The target is a YdhG-like domain-containing protein from Bacillota: MTIEKPKTFQEYIERQDETKKEYLYQMEALLKEVLPDAKEKISWGMPTFYMEKNIIHFAAFKTHIGIYPGAKAIDVFKEDLQEYSTSKGAIRIPYQDPLPKKLIQMIALWCYTNRKKEK

The starting design is a 69-residue minibinder: SSSDEEAERILRRLAHQWSARDRRIIRKALARGRELNAAGASDKEDLRSIKRALAEDNPGFDESAEDDD

This is the structural model for those sequences.
Amino acid sequence: MTIEKPKTFQEYIERQDETKKEYLYQMEALLKEVLPDAKEKISWGMPTFYMEKNIIHFAAFKTHIGIYPGAKAIDVFKEDLQEYSTSKGAIRIPYQDPLPKKLIQMIALWCYTNRKKEK
Amino acid sequence: SSSDEEAERILRRLAHQWSARDRRIIRKALARGRELNAAGASDKEDLRSIKRALAEDNPGFDESAEDDD
């Protein structure tokens, strides 16, 4: 099977069930607002915001969106994330819950500004 | 200096949406990140945490896949 991976956020989102599309476009919009100069690309099959390095990723699953800011971000924001299912590297938000816009934006900005630049 | 200035510019642009408390939270989080980095926290471990989480959520994902750097 050789189904090509999506190449843009629009291609990724438009392949999802209709009920998820508005939620995913909202996710893209809130990240663009806080990261206006970041590029959008697909990395590891996921919508990714990128500037010199990957900043943050998200992906659609059957019942939830997954957000992938990395372990440091999740540790730093752990008190603010108590309501959500998390792993070391991911945050899971059910589609039935509204997106926590300000929290996600804080995490994304933190990911952008906290990453070490090694060269 | 450039990325710190960029973060402050973004914070000022969003000030009408974020309360003073919200801005304090993010500034404290940024300072904590600098402390973690100075203490040796690894960007490589962050990358591994993302790949591991993705593999847990998507059984078809290959953790050895390269896409960054």

The site is broad. Binder helices 1 and 2 lie against a largely hydrophobic target surface that includes V34, M106, L109 and W110. Helix 3 runs past the target's K72, Y68 and R92, and shares the target's W44 with the binder's tail. All structures and binding effects here are a computational model's predictions, not experimental observations. Each mutant is built on and compared with the incumbent, the best design so far.

## Mutant 1: A41->Q

Binder loop residue A41 rests against target K72. What does a longer, polar glutamine do here?

Predicted binding is unchanged, so the start remains the incumbent. Q41 keeps the contact and adds a backbone hydrogen bond to K72, apparently of little value.

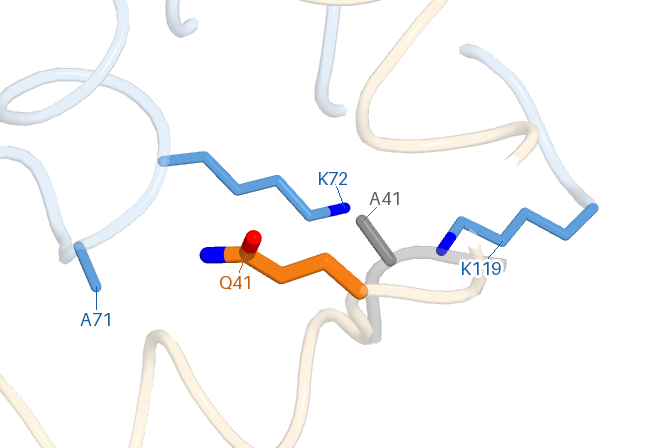
A41->Q near target A71 and K72, with the old side chain gray, the new one orange and target residues blue. The close-ups each come from a single predicted structure, whose polar contacts are dashed; the text counts only contacts that most of the models share.

## Mutant 2: N37->V

In binder helix 2, N37 hydrogen-bonds to target K72. How does a nonpolar valine fare?

The change is predicted to be harmless but is not kept. V37 has no lasting target contact, while binder S42 and D46 gain interactions with K72 that may compensate.

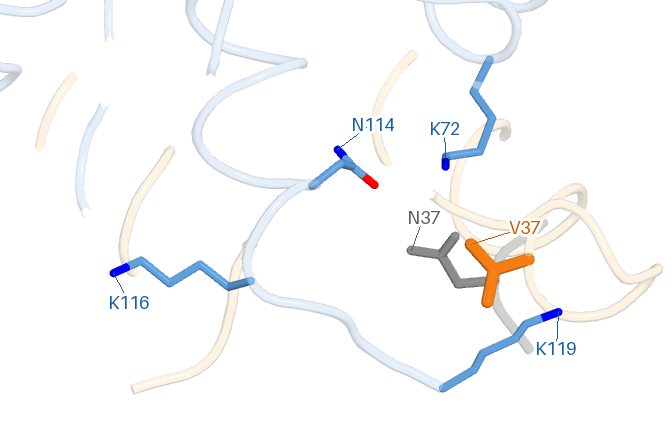
N37->V beside target K72 and N114.

## Mutant 3: Q17->R/R21->K

Binder Q17 hydrogen-bonds to target E33, while binder R21 has no regular partner on the target. What happens with arginine and lysine, respectively?

The modelled interaction stays about the same, and neither change is retained. R17 forms a salt bridge with E33 and a backbone hydrogen bond to target K102, while K21 remains unengaged. Binder W18 loses its hydrogen bond to target Q105, possibly offsetting the gains.

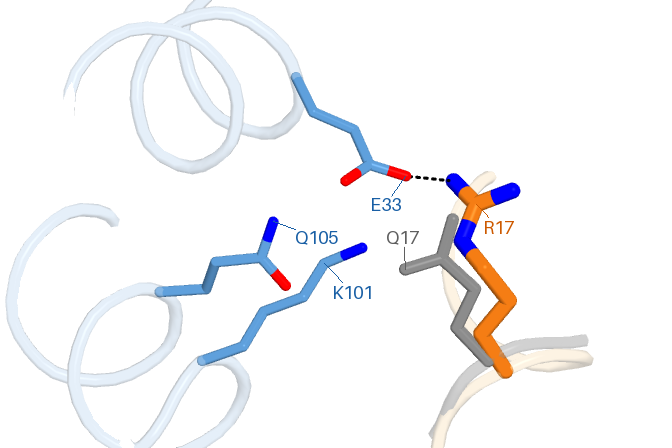
Q17->R among target E33, K101 and Q105.

## Mutant 4: D67->E

In the binder's tail, D67 hydrogen-bonds to target S43 and touches W44. Does a longer acid matter?

Predicted binding is unchanged, and aspartate stays. E67 reaches target N54, still touches W44 and holds S43 through a backbone hydrogen bond. The tail seems to accommodate either length.

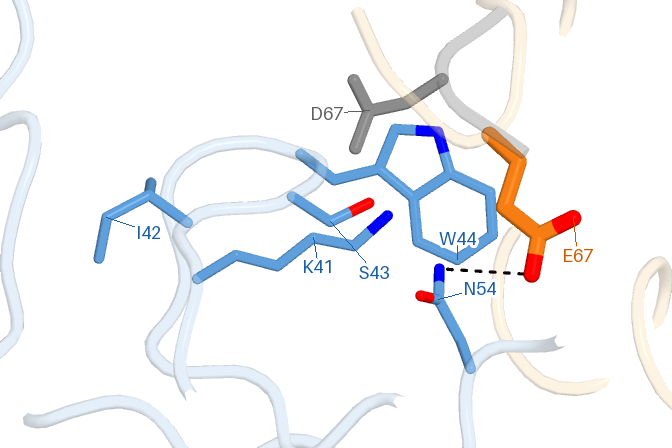
D67->E with target S43, W44 and N54.

## Mutant 5: D46->P

D46, in binder helix 3, hydrogen-bonds to the backbone of target A71 and K72 and pairs with target R115. What follows from a proline?

This mutant is expected to be a weaker binder and is dropped. P46 only grazes target G70 and A71, and binder N37 and A41 let go of K72. The likely cause is that proline cannot replace the carboxylate's polar bonds, though it may also disturb the helix.

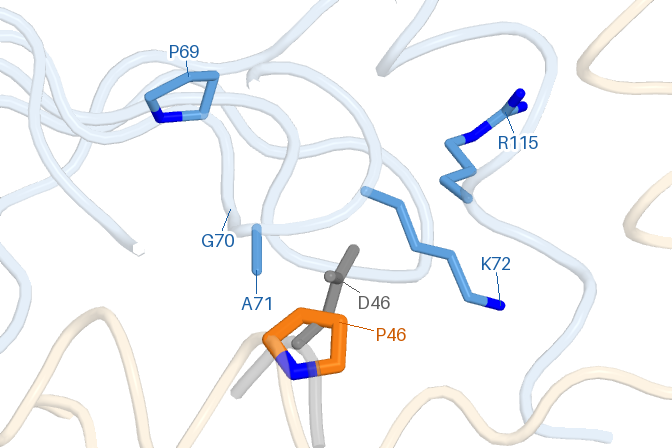
D46->P near target G70, A71, K72 and R115.

## Mutant 6: L47->Y

Next along helix 3, binder L47 leans on target W44. How does tyrosine compare?

Predicted binding is improved, making this the incumbent. Y47 still meets W44, reaches target N54 and R115, and hydrogen-bonds to the N54 backbone. Binder I50 also gains contact with target W44 and P69. A ring tipped with a hydroxyl probably suits this border between aromatic and polar surface.

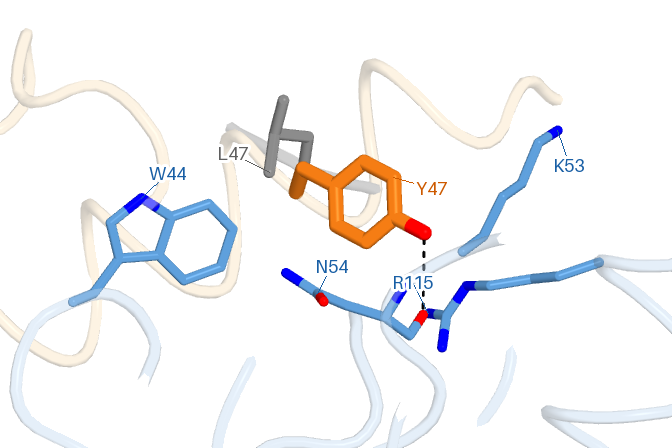
L47->Y beside target W44, N54 and R115.

## Mutant 7: L14->M

In binder helix 1, L14 sits against target E33 and V34. What does an unbranched methionine do?

The modelled interaction gets stronger, and M14 is carried forward. It touches the same residues, so its own contacts do not explain the gain. Its flexibility may let the helix settle differently, as binder E6 now hydrogen-bonds to target Y112.

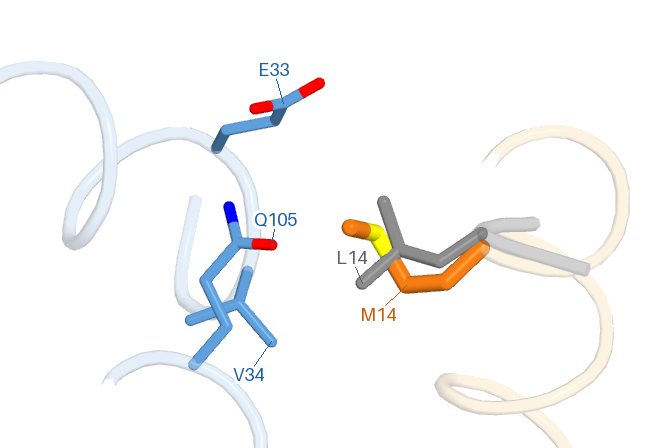
L14->M with target E33, V34 and Q105.

## Mutant 8: S3->P/L11->I

Also in helix 1, binder S3 brushes target T113, K116 and E118, and binder L11 only skims target L109. What comes of proline and isoleucine together?

The pair is predicted to strengthen binding, and both join the incumbent. P3 settles against K116, I11 against L109, and binder E6 forms a salt bridge with K116. Closer packing is a plausible reason, but this mutant alone cannot divide the credit.

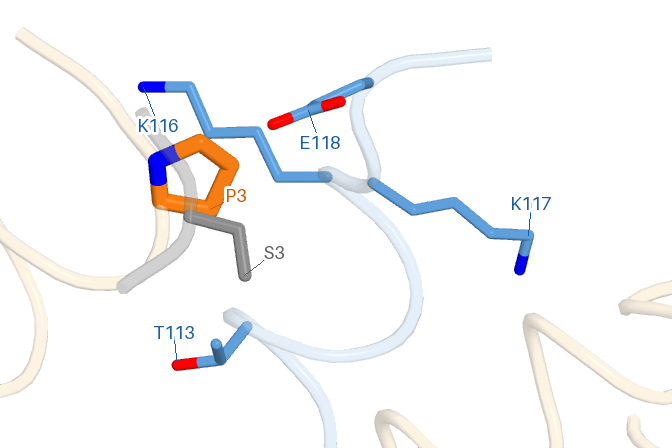
S3->P near target T113, K116 and E118.

## Mutant 9: Q17->V

Binder loop residue Q17 now hydrogen-bonds to target E33 and K101. What if valine takes its place?

Predicted binding is unchanged, so glutamine stays. V17 trades those bonds for contact with target K102, suggesting that they are replaceable.

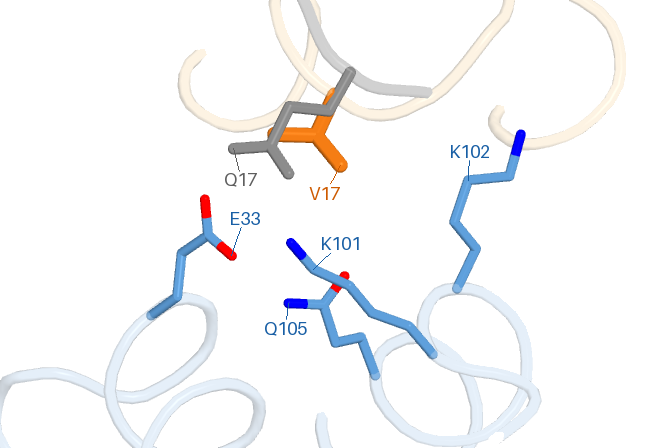
Q17->V among target E33, K101 and K102.

## Mutant 10: P3->S

Binder P3 lies against target K116. What happens when serine returns and binder I11 remains?

The reversal is predicted to be harmless, and the incumbent keeps P3. S3 contacts K116 too. Since proline appears dispensable, L11->I probably supplies the gain in mutant 8.

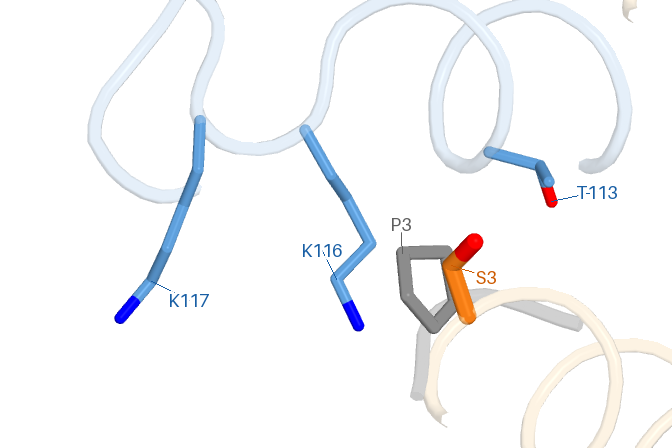
P3->S beside target T113 and K116.

## Mutant 11: A29->G

In binder helix 2, A29 touches target F77 and makes a backbone hydrogen bond to target W110. Does removing its methyl group matter?

The modelled interaction holds steady, and alanine is retained. G29 loses F77 but keeps the hydrogen bond, which needs no binder side chain. The methyl seems to contribute little.

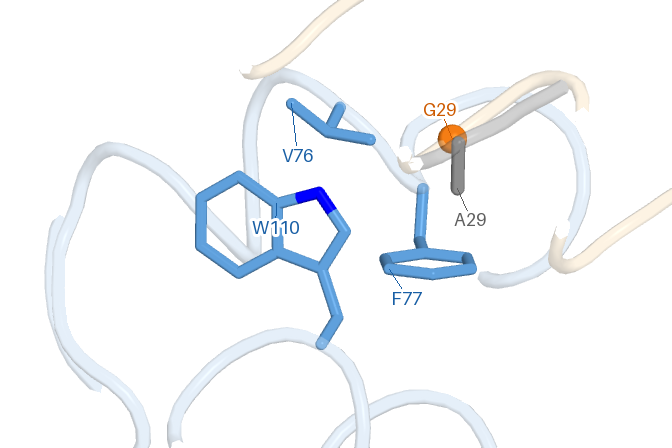
A29->G with target F77 and W110.

## Mutant 12: S42->Y

Binder S42, in the loop before helix 3, lightly touches target K72. How does a bulky tyrosine fare?

The change is predicted to weaken binding and is discarded. Y42 contacts target A71, K72 and D75, hydrogen-bonding to the last. However, binder D43 loses salt bridges to target K53 and K117, while binder D46 loses its bridge to K72 and sits near the like-charged target E118. This disruption probably outweighs the new packing.

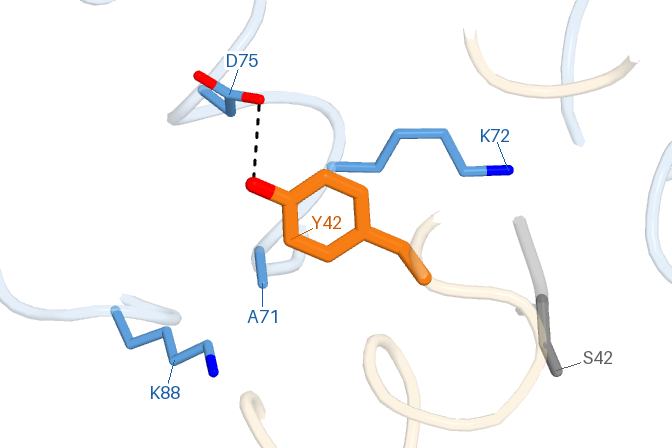
S42->Y near target A71, K72 and D75, with the old binder laid onto the new pose.

## Mutant 13: D4->Y/N37->R

Binder D4 grazes target T113, while binder N37 now hydrogen-bonds to target N114 and touches K117. What do larger side chains bring?

Predicted binding is unchanged, and the incumbent stands. Y4 rests on T113, and R37 hydrogen-bonds to the backbone of target T113 and K116. Losses elsewhere, including the bond from binder Y47 to target R115, may cancel these additions.

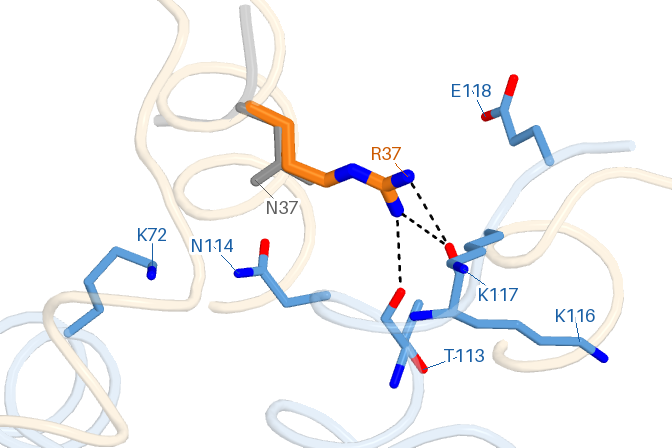
N37->R among target T113, N114 and K116.

## Mutant 14: K51->V

In binder helix 3, K51 lies along target W44. What does a short, uncharged valine do?

This mutant is expected to bind about as well and is not adopted. V51 also touches W44, suggesting that the contact depends on hydrocarbon surface more than charge.

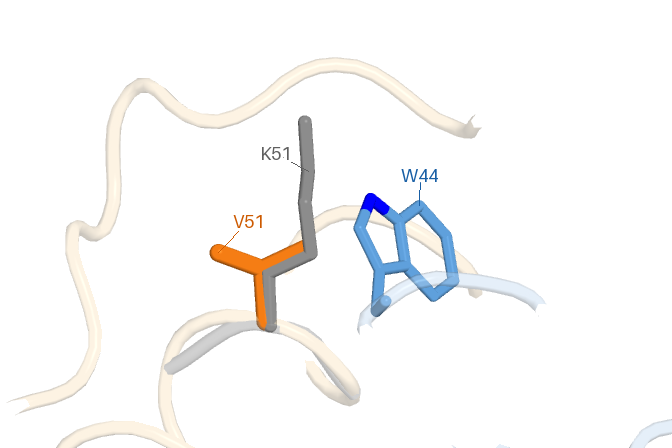
K51->V beside target W44.

## Mutant 15: N37->M

Binder N37 still meets target N114 and K117. How does methionine compare?

The swap is predicted to be harmless, and asparagine stays. M37 touches K117 without bonding to N114. With valine and arginine also tolerated, this position appears permissive.

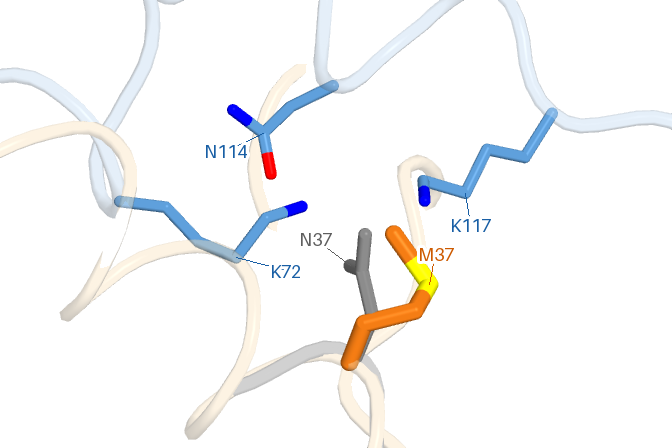
N37->M with target N114 and K117.

## Mutant 16: D68->W

Near the binder's end, D68 forms a salt bridge with target K5. What follows from tryptophan?

Predicted binding is unchanged, and the change is left behind. W68 finds no stable target contact, so the bridge probably counts for little, as is common for exposed charge pairs.

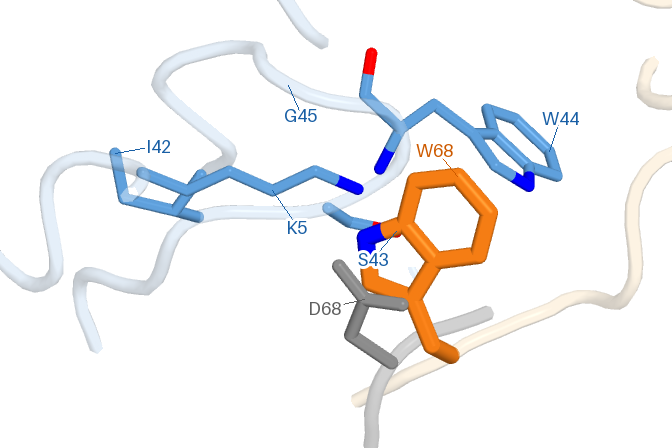
D68->W near target K5 and W44.

## What the predictions favor

The best design is mutant 8, which carries S3->P/L11->I/L14->M/L47->Y and is expected to be a far stronger binder than the start: SSPDEEAERIIRRMAHQWSARDRRIIRKALARGRELNAAGASDKEDYRSIKRALAEDNPGFDESAEDDD

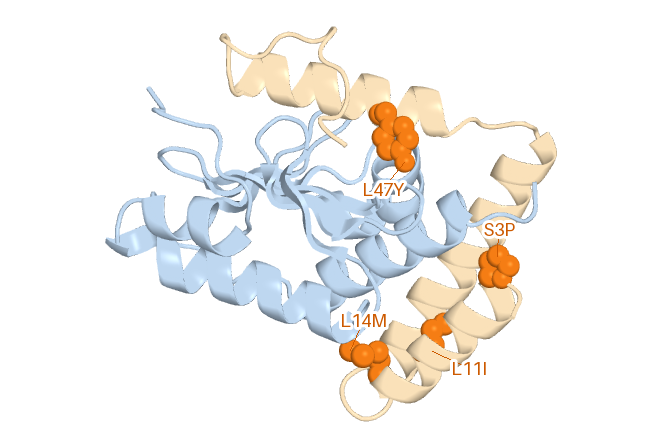
The final complex, with the target pale blue, the binder pale orange and side chains that differ from the start as orange spheres.

On binder helix 1, the predictions favor hydrophobic side chains of particular shape: methionine at 14 against target E33 and V34, and probably isoleucine at 11 against target L109. On helix 3, they favor aspartate at 46, facing the target's A71 backbone, K72 and R115, and tyrosine at 47, spanning target W44 and N54. Binder W18, I26, I50 and L54 provide further nonpolar packing, and binder E56 and D57 pair with target R92, although no mutant tests these.

Binder positions 3, 4, 17, 21, 29, 37, 41, 51, 67 and 68 tolerate the changes tried, and extra contacts there bring no clear predicted benefit. The changes to avoid are proline at 46 and a bulky tyrosine at 42, both of which disrupt the modelled charge pairing where helix 3 begins.